User: What is the target?

Model: It is a barstar family protein from Parasphingopyxis, possibly a single domain of the full protein. The site includes helical residues from D41 to G49, along with E86 and S90, and loop residues such as P33, W35, N39, Q51, V52 and E56.

User: Here is the target sequence: MALRVNREILLHPAQWGTAGDFYHELLTALEAPEWHGQNMDAVADSLVGGQVNGVEPPFTILLYQAADVPGFAARLIKQLEAIASEATASGRPISVQRR

And here is the starting binder, a nanobody of 124 residues: QVQLVESGGGLVQAGGSLRLSCAASERNVLNDLAGWFRQAPGKEREFVAAIYGYGKYTDYADSVKGRFTISRDNNKNTISLQMNSLKPEDTAVYYCAAVSMTRDDGVRKRKEHWGQGTQVTVSS

Co-folded model of the target and the binder:
């Protein structure tokens, strides 16, 4: 009980040239199956519902250098933050932190 | 050993319909991410449809959107694929697939399961 390790997933928004780069980095880090959908509906389902990805809550997503990203990346981050909040509210703790 | 067994394939005329079914030999295999793939002769296997466990979100390949519907029946431990408005291009072996999480010697492990396939042939 006392020996719990909060897993951390480091993402690099400054390196995303497209939305596809975001999905590739995120899903790889989550150990998602190859055929996991590359869209936010699928991400929301697998994170909030669970039992799909190899990495399950609790974990923290650390966004490195996220302050000055293109508009598309900022929108993806906002959607990810909303999904993490929904998952946490459902008893599956996921936090998103900017570094 | 988990087995996925497809049924419902066959020969159908273009414009017709078929319903495929996939049954799992054990419980808790089809409850989360499950789906259908297909492979035509000489081509790579391609994604057709998926159903997720939580919100019952479904996803489809663009080529089948609006024509195919994936569904799950937890009472029968099955998933199904309703295929309407079939075209000759839909001719393929259709495979059921599923992802489950197991504990192997205390270690949580993701496992993918695949069926043997069922032939669908659409004639013009």
């Amino acid at each position: 009980m006392a020996l719990r390790v909060n897993r951390e997933i480091l993402l690099h928004p400054a390196q995303w040239g497209t939305a596809g780069d975001f999905y590739h980095e995120l899903l790889t880090a989550l150990e998602a199956p190859e055929w996991h959908g590359q869209n936010m509906d699928a991400v929301a389902d697998s994170l909030v519902g669970g039992q799909v990805n190899g990495v399950e809550p609790p974990f923290t997503i650390l966004l490195y250098q996220a302050a000055d990203v293109p508009g598309f990346a900022a929108r993806l981050i906002k959607q990810l933050e909303a999904i993490a909040s929904e998952a946490t509210a459902s008893g599956r703790p996921i936090s998103v932190q900017r570094r | 050993q988990v087995q996925l067994v497809e049924s419902g394939g066959g020969l159908v005329q273009a414009g017709g319909s078929l319903r495929l079914s996939c049954a799992a030999s054990e419980r808790n295999v089809l409850n989360d991410l499950a789906g259908w793939f297909r492979q035509a002769p000489g081509k790579e296997r391609e994604f057709v449809a998926a159903i997720y466990g939580y919100g019952k979100y479904t996803d489809y390949a663009d080529s089948v959107k609006g024509r195919f519907t994936i569904s799950r029946d937890n009472n029968k431990n099955t998933i199904s694929l309703q295929m309407n408005s079939l075209k000759p291009e839909d001719t393929a072996v259709y495979y059921c697939a599923a992802v489950s999480m197991t504990r192997d010697d205390g270690v949580r492990k993701r496992k993918e399961h695949w069926g043997q396939g069922t032939q669908v042939t659409v004639s013009s």

How should I read what follows?

Model: Predictions underlie every structure and every verdict on binding here; nothing is measured. Residues are numbered sequentially along each chain, without an antibody numbering scheme. Each step is compared with the working design, the best one up to that point.

User: What does A50P+Y52G do in CDR2?

Model: Binder A50 rests against target W35, while binder Y52 hydrogen-bonds to the target's G37 backbone and lies against A42 and D45. The pair is disfavored by the calculation, with no reliable binding pose. Glycine removes the ring and its hydroxyl, and proline may distort the backbone, so either could be responsible.

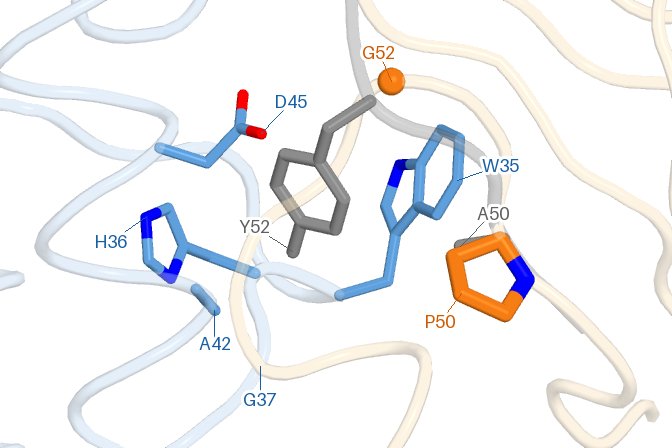
A50P+Y52G is overlaid on the earlier pose near target W35, G37, A42 and D45, with old side chains gray, new ones orange and target residues blue. Dashes in these pictures mark polar contacts in a single prediction; the description keeps to bonds found in a majority of the models.

User: And K56G, in the same loop?

Model: Binder K56 only grazes target D45. The variant comes out behind in the prediction, and its placement is uncertain. So faint a contact explains little, though glycine may loosen the loop, and it removes a positive charge near an acidic surface.

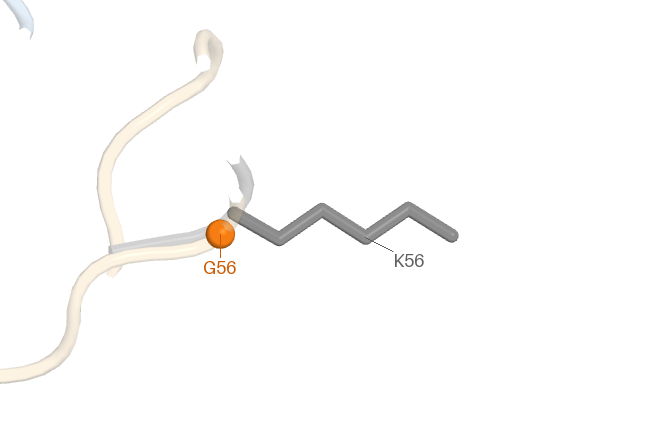
K56G is shown with no target residue close enough to draw.

User: What about L33M+M101S?

Model: Binder L33, in CDR1, sits against target W35 and V52, and M101, in CDR3, meets target Q51. This is a poorer predicted binder, lacking a dependable pose. Methionine may fit less snugly than leucine, or serine may be too short to cover Q51.

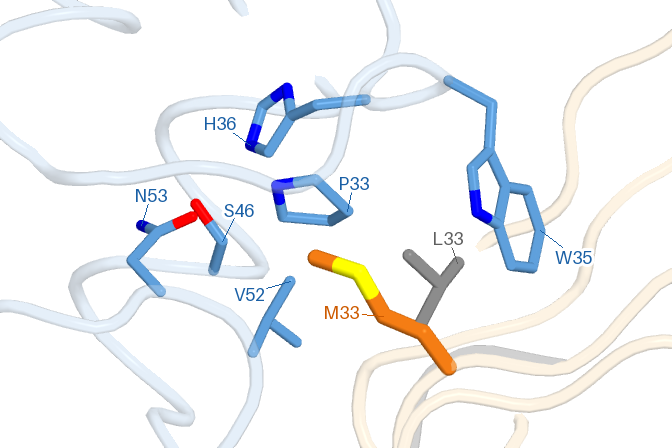
L33M is superimposed on the earlier pose beside target P33, W35 and V52.

User: How does G53K fare?

Model: Binder G53, in CDR2, just brushes target D45. The calculation disfavors the mutation and cannot place the nanobody confidently. Although lysine complements aspartate in charge, this position may need glycine's small size or backbone freedom.

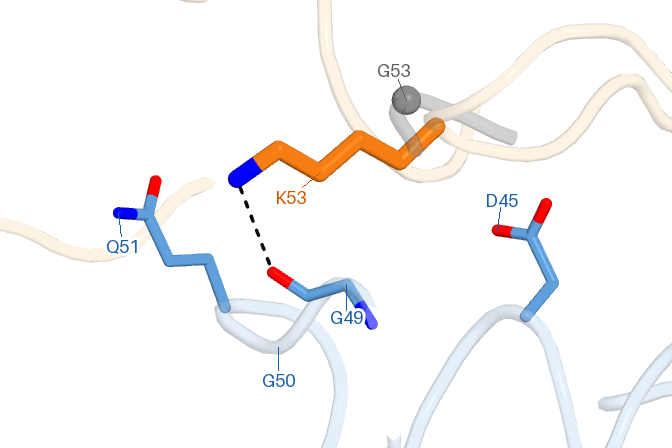
G53K is shown near target D45, G49, G50 and Q51.

User: What happens with L33W?

Model: It replaces the binder leucine that touches target W35 and V52, and it comes out behind in the prediction. No convincing pose emerges. The indole ring is probably too bulky for the space leucine fills.

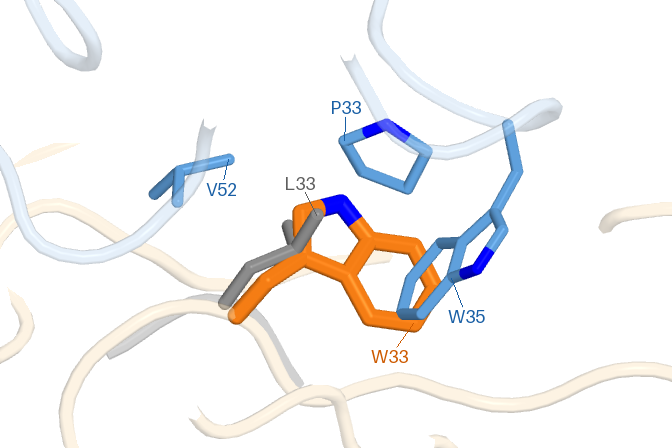
L33W is laid over the earlier pose with target P33, W35 and V52.

User: And Y57I+M101Q?

Model: Binder Y57, in CDR2, hydrogen-bonds to target N39 and contacts D41 and A42; M101 lies against target Q51. Together the mutations give a poorer predicted binder whose position is unresolved. One removes a hydroxyl and the other makes a contact more polar, but their effects cannot be separated.

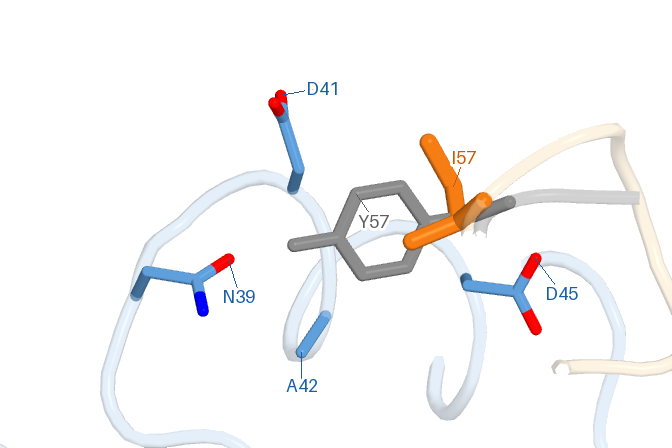
Y57I appears beside target N39, D41, A42 and D45.

User: What does A97W do?

Model: Binder A97, at the base of CDR3, touches target W35. Tryptophan here is disfavored by the calculation, leaving no trustworthy pose. A likely reason is that alanine leaves room for the target's ring, and a second ring competes for it.

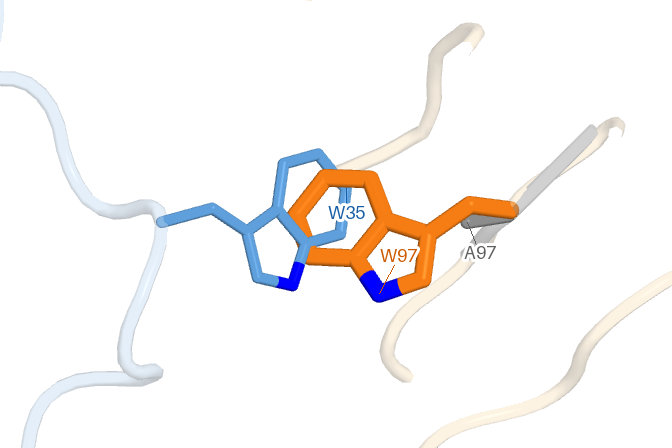
A97W is overlaid on the earlier pose next to target W35.

User: What about E112F?

Model: Binder E112, in CDR3, makes glancing contact with target P33, E34 and W35. The variant is a poorer predicted binder, without a settled pose. Phenylalanine might crowd the edge of W35, though such light contacts offer no clear explanation.

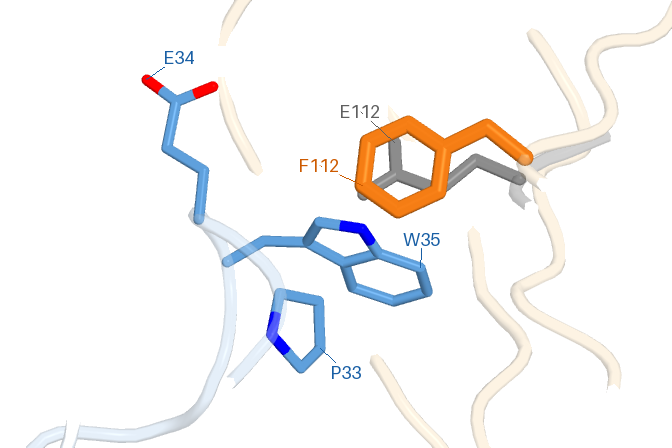
E112F is superimposed on the earlier pose near target P33, E34 and W35.

User: How does Y52I+Y57L turn out?

Model: These binder tyrosines hydrogen-bond to the target's G37 backbone and N39, respectively, and both touch A42. The double mutation comes out behind in the prediction, and the docking is uncertain. Neither aliphatic side chain can supply a hydrogen bond, but which replacement matters is unclear.

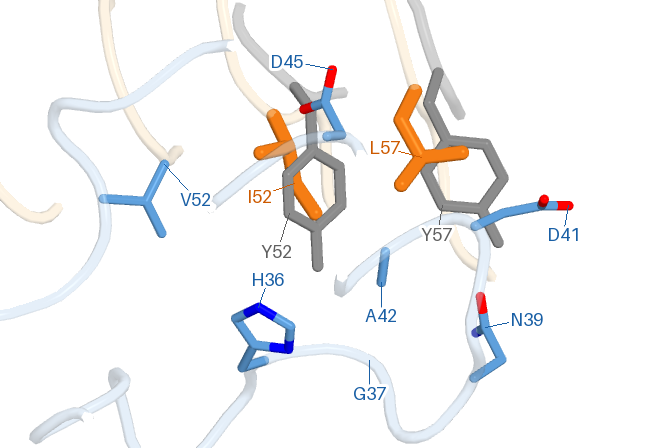
Y52I+Y57L is shown with target G37, N39, D41, A42 and D45.

User: And Y57V alone?

Model: It replaces the binder tyrosine that bonds to target N39 and lies on D41 and A42. The calculation favors it, and it becomes the working design. Valine keeps contact with D41 and gives up the N39 bond, so that bond appears dispensable. A shorter side chain may let CDR2 settle closer to the helix.

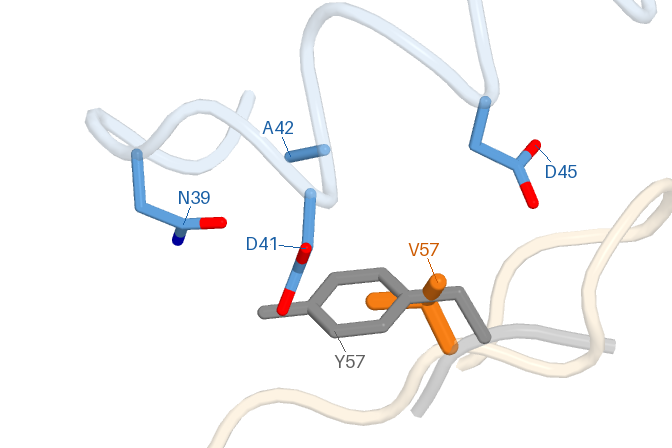
Y57V is shown near target N39, D41, A42 and D45.

User: What does D32N+M101F do?

Model: Binder D32, in CDR1, and M101 both contact target Q51. The result is a better predicted binder, and both mutations carry forward. N32 still meets Q51, while F101 spreads across target Q51, V52 and N53. The broader contact may help, as may shedding a negative charge near an acidic target; neither mutation is tested alone.

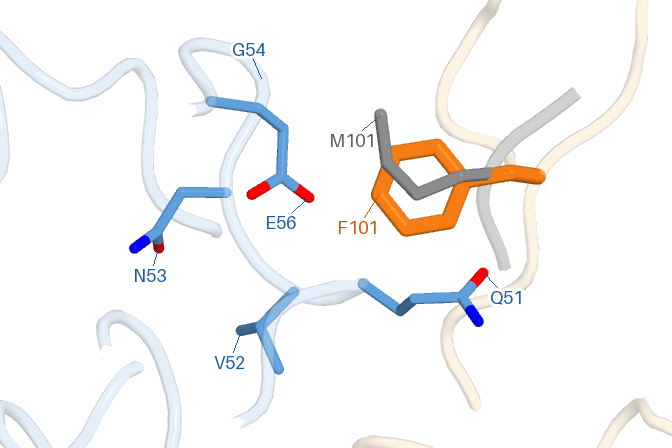
M101F appears beside target Q51, V52 and N53.

User: What about V57S+D104E?

Model: In the working design, binder V57 touches target D41 and D45, while D104, in CDR3, has no lasting contact. The pair comes out ahead in the prediction and is kept. S57 hydrogen-bonds to the D41 backbone and reaches D45 with both side-chain and backbone hydrogen bonds. Nearby, binder Y52 gains contact with target V52, Y54 bonds to target E86, and the K56 backbone bonds to D45. E104 still has no steady partner, so the polar network around serine is the likelier explanation, though it is not isolated.

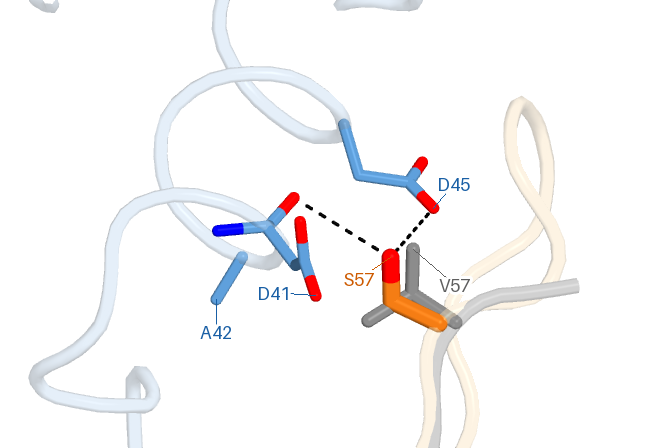
V57S is shown with target D41, A42 and D45.

User: How does L33P fare?

Model: Binder L33 now nestles against target P33, W35 and V52. Proline is strongly disfavored by the calculation, and no credible pose remains. It probably falls short of this hydrophobic patch and may also bend CDR1.

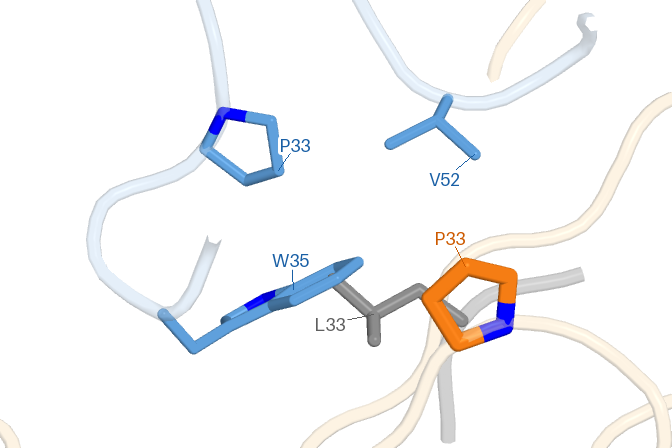
Binder L33P is shown beside target P33, W35 and V52.

User: And L33Y+D59E?

Model: Binder L33 has those same three partners, and D59, in CDR2, hydrogen-bonds to target N39. This is a much poorer predicted binder, with no reliable placement. Tyrosine may overfill the space, or the longer glutamate may spoil the N39 bond.

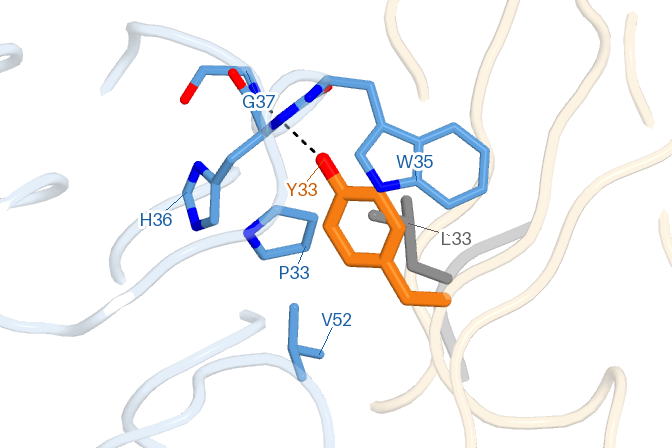
L33Y appears among target P33, W35, H36, G37 and V52.

User: What happens with G55R?

Model: Binder G55, in CDR2, hydrogen-bonds through its backbone to target D45. The mutation comes out far ahead in the prediction and joins the working design. Arginine retains that bond, lays its side chain against D45 and forms a salt bridge with target E86. Its length and positive charge seem well matched to these two acids.

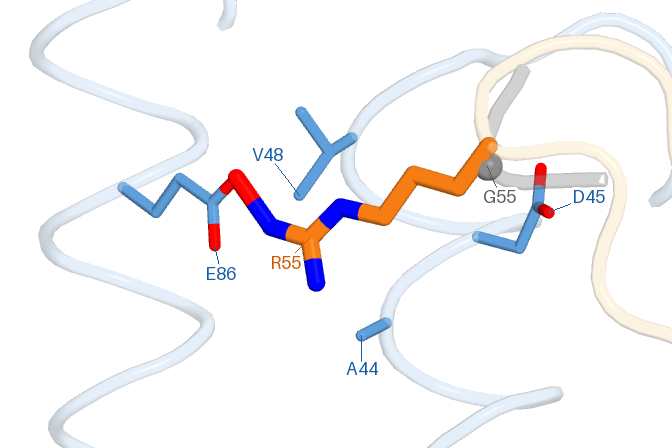
G55R is shown with target A44, D45, V48 and E86.

User: What about G35N?

Model: Binder G35, at the end of CDR1, only skims target W35. The calculation disfavors asparagine by a wide margin. It does touch and hydrogen-bond to W35, but binder F47 and A50 lose their contacts with that ring. The added side chain probably displaces the tryptophan from its seat, costing more than the new bond returns.

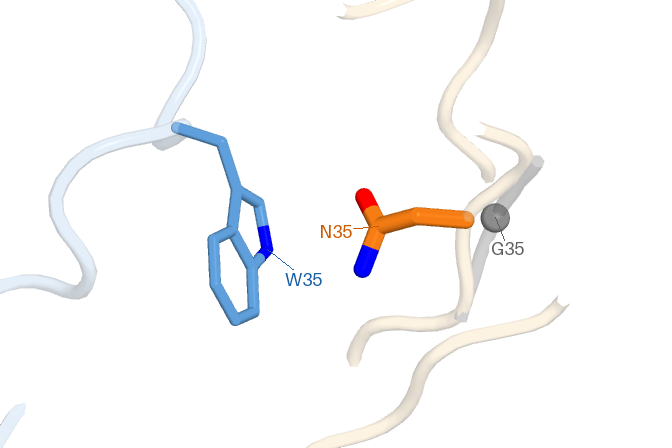
Binder G35N is shown next to target W35.

User: And L33V?

Model: It shortens the binder leucine that contacts target P33, W35 and V52, and gives a far poorer predicted binder. Valine still touches W35 and V52 but misses P33. Binder F47 also loses W35, R55 stops resting against target D45, and S57 loses its bond to the target's D41 backbone. Leucine's reach may therefore help seat the whole interface.

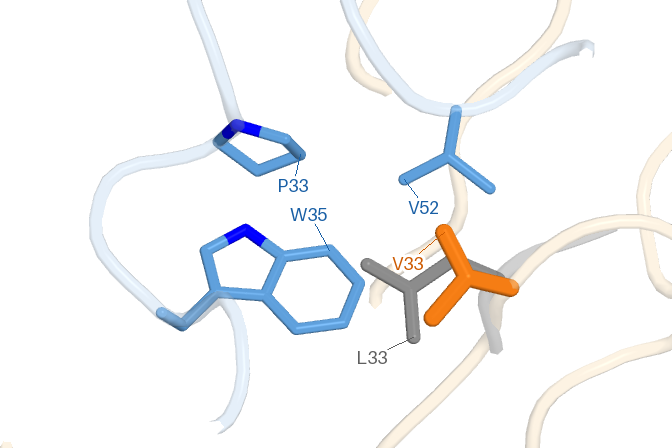
L33V appears beside target P33, W35 and V52.

User: What does K111E do?

Model: Binder K111, in CDR3, has no persistent target contact. The variant comes out about level in the prediction, so the working design stays unchanged. E111 also finds no steady partner, which probably explains why reversing the charge matters little. Neighboring binder E112 gains a hydrogen bond to target W35 without evident benefit.

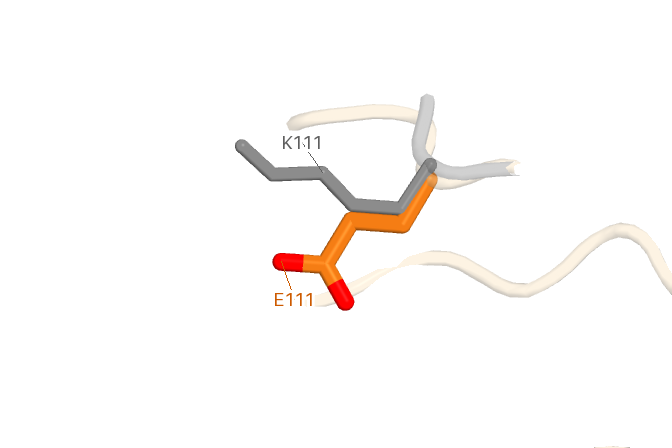
K111E is shown with no target residue within drawing range.

User: Which design is best overall?

Model: The one carrying D32N+G55R+Y57S+M101F+D104E, a far better predicted binder than the start, with a confidently modelled interface.

Its sequence is: QVQLVESGGGLVQAGGSLRLSCAASERNVLNNLAGWFRQAPGKEREFVAAIYGYRKSTDYADSVKGRFTISRDNNKNTISLQMNSLKPEDTAVYYCAAVSFTREDGVRKRKEHWGQGTQVTVSS

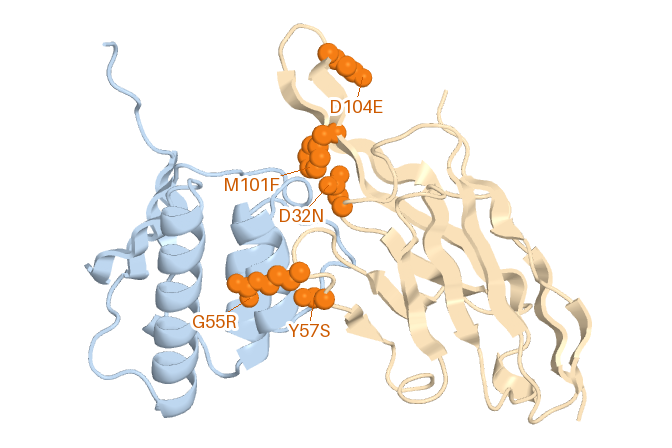
The final complex has the target in pale blue, the binder in pale orange and side chains that differ from the start as orange spheres.

User: So what does this target want from a binder?

Model: The predictions favor a close-fitting hydrophobic cradle for target W35, formed by binder L33, F37, F47, A50, A97 and V99. Leucine at 33 beats every replacement tried, and G35 and A97 appear to need their small size.

Along the target's acidic helix, they favor backbone hydrogen bonds from binder residues 54 to 57 to D45, a small side chain at 57, such as serine, and arginine at 55 reaching target E86. Binder Y52 and D59 bond to target G37 and N39, though neither is tested alone.

On the target's loops, the favored design puts N32 against Q51, the F101 ring across Q51 to N53, R108 in a salt bridge with E56, and R110 against P33 and the E31 backbone.

The predictions argue against added bulk around target W35, reshaping binder L33, and removing the K56 side chain. Positive charge appears to pay only where it fits: it is favored at binder position 55, disfavored at 53 and of little consequence at 111.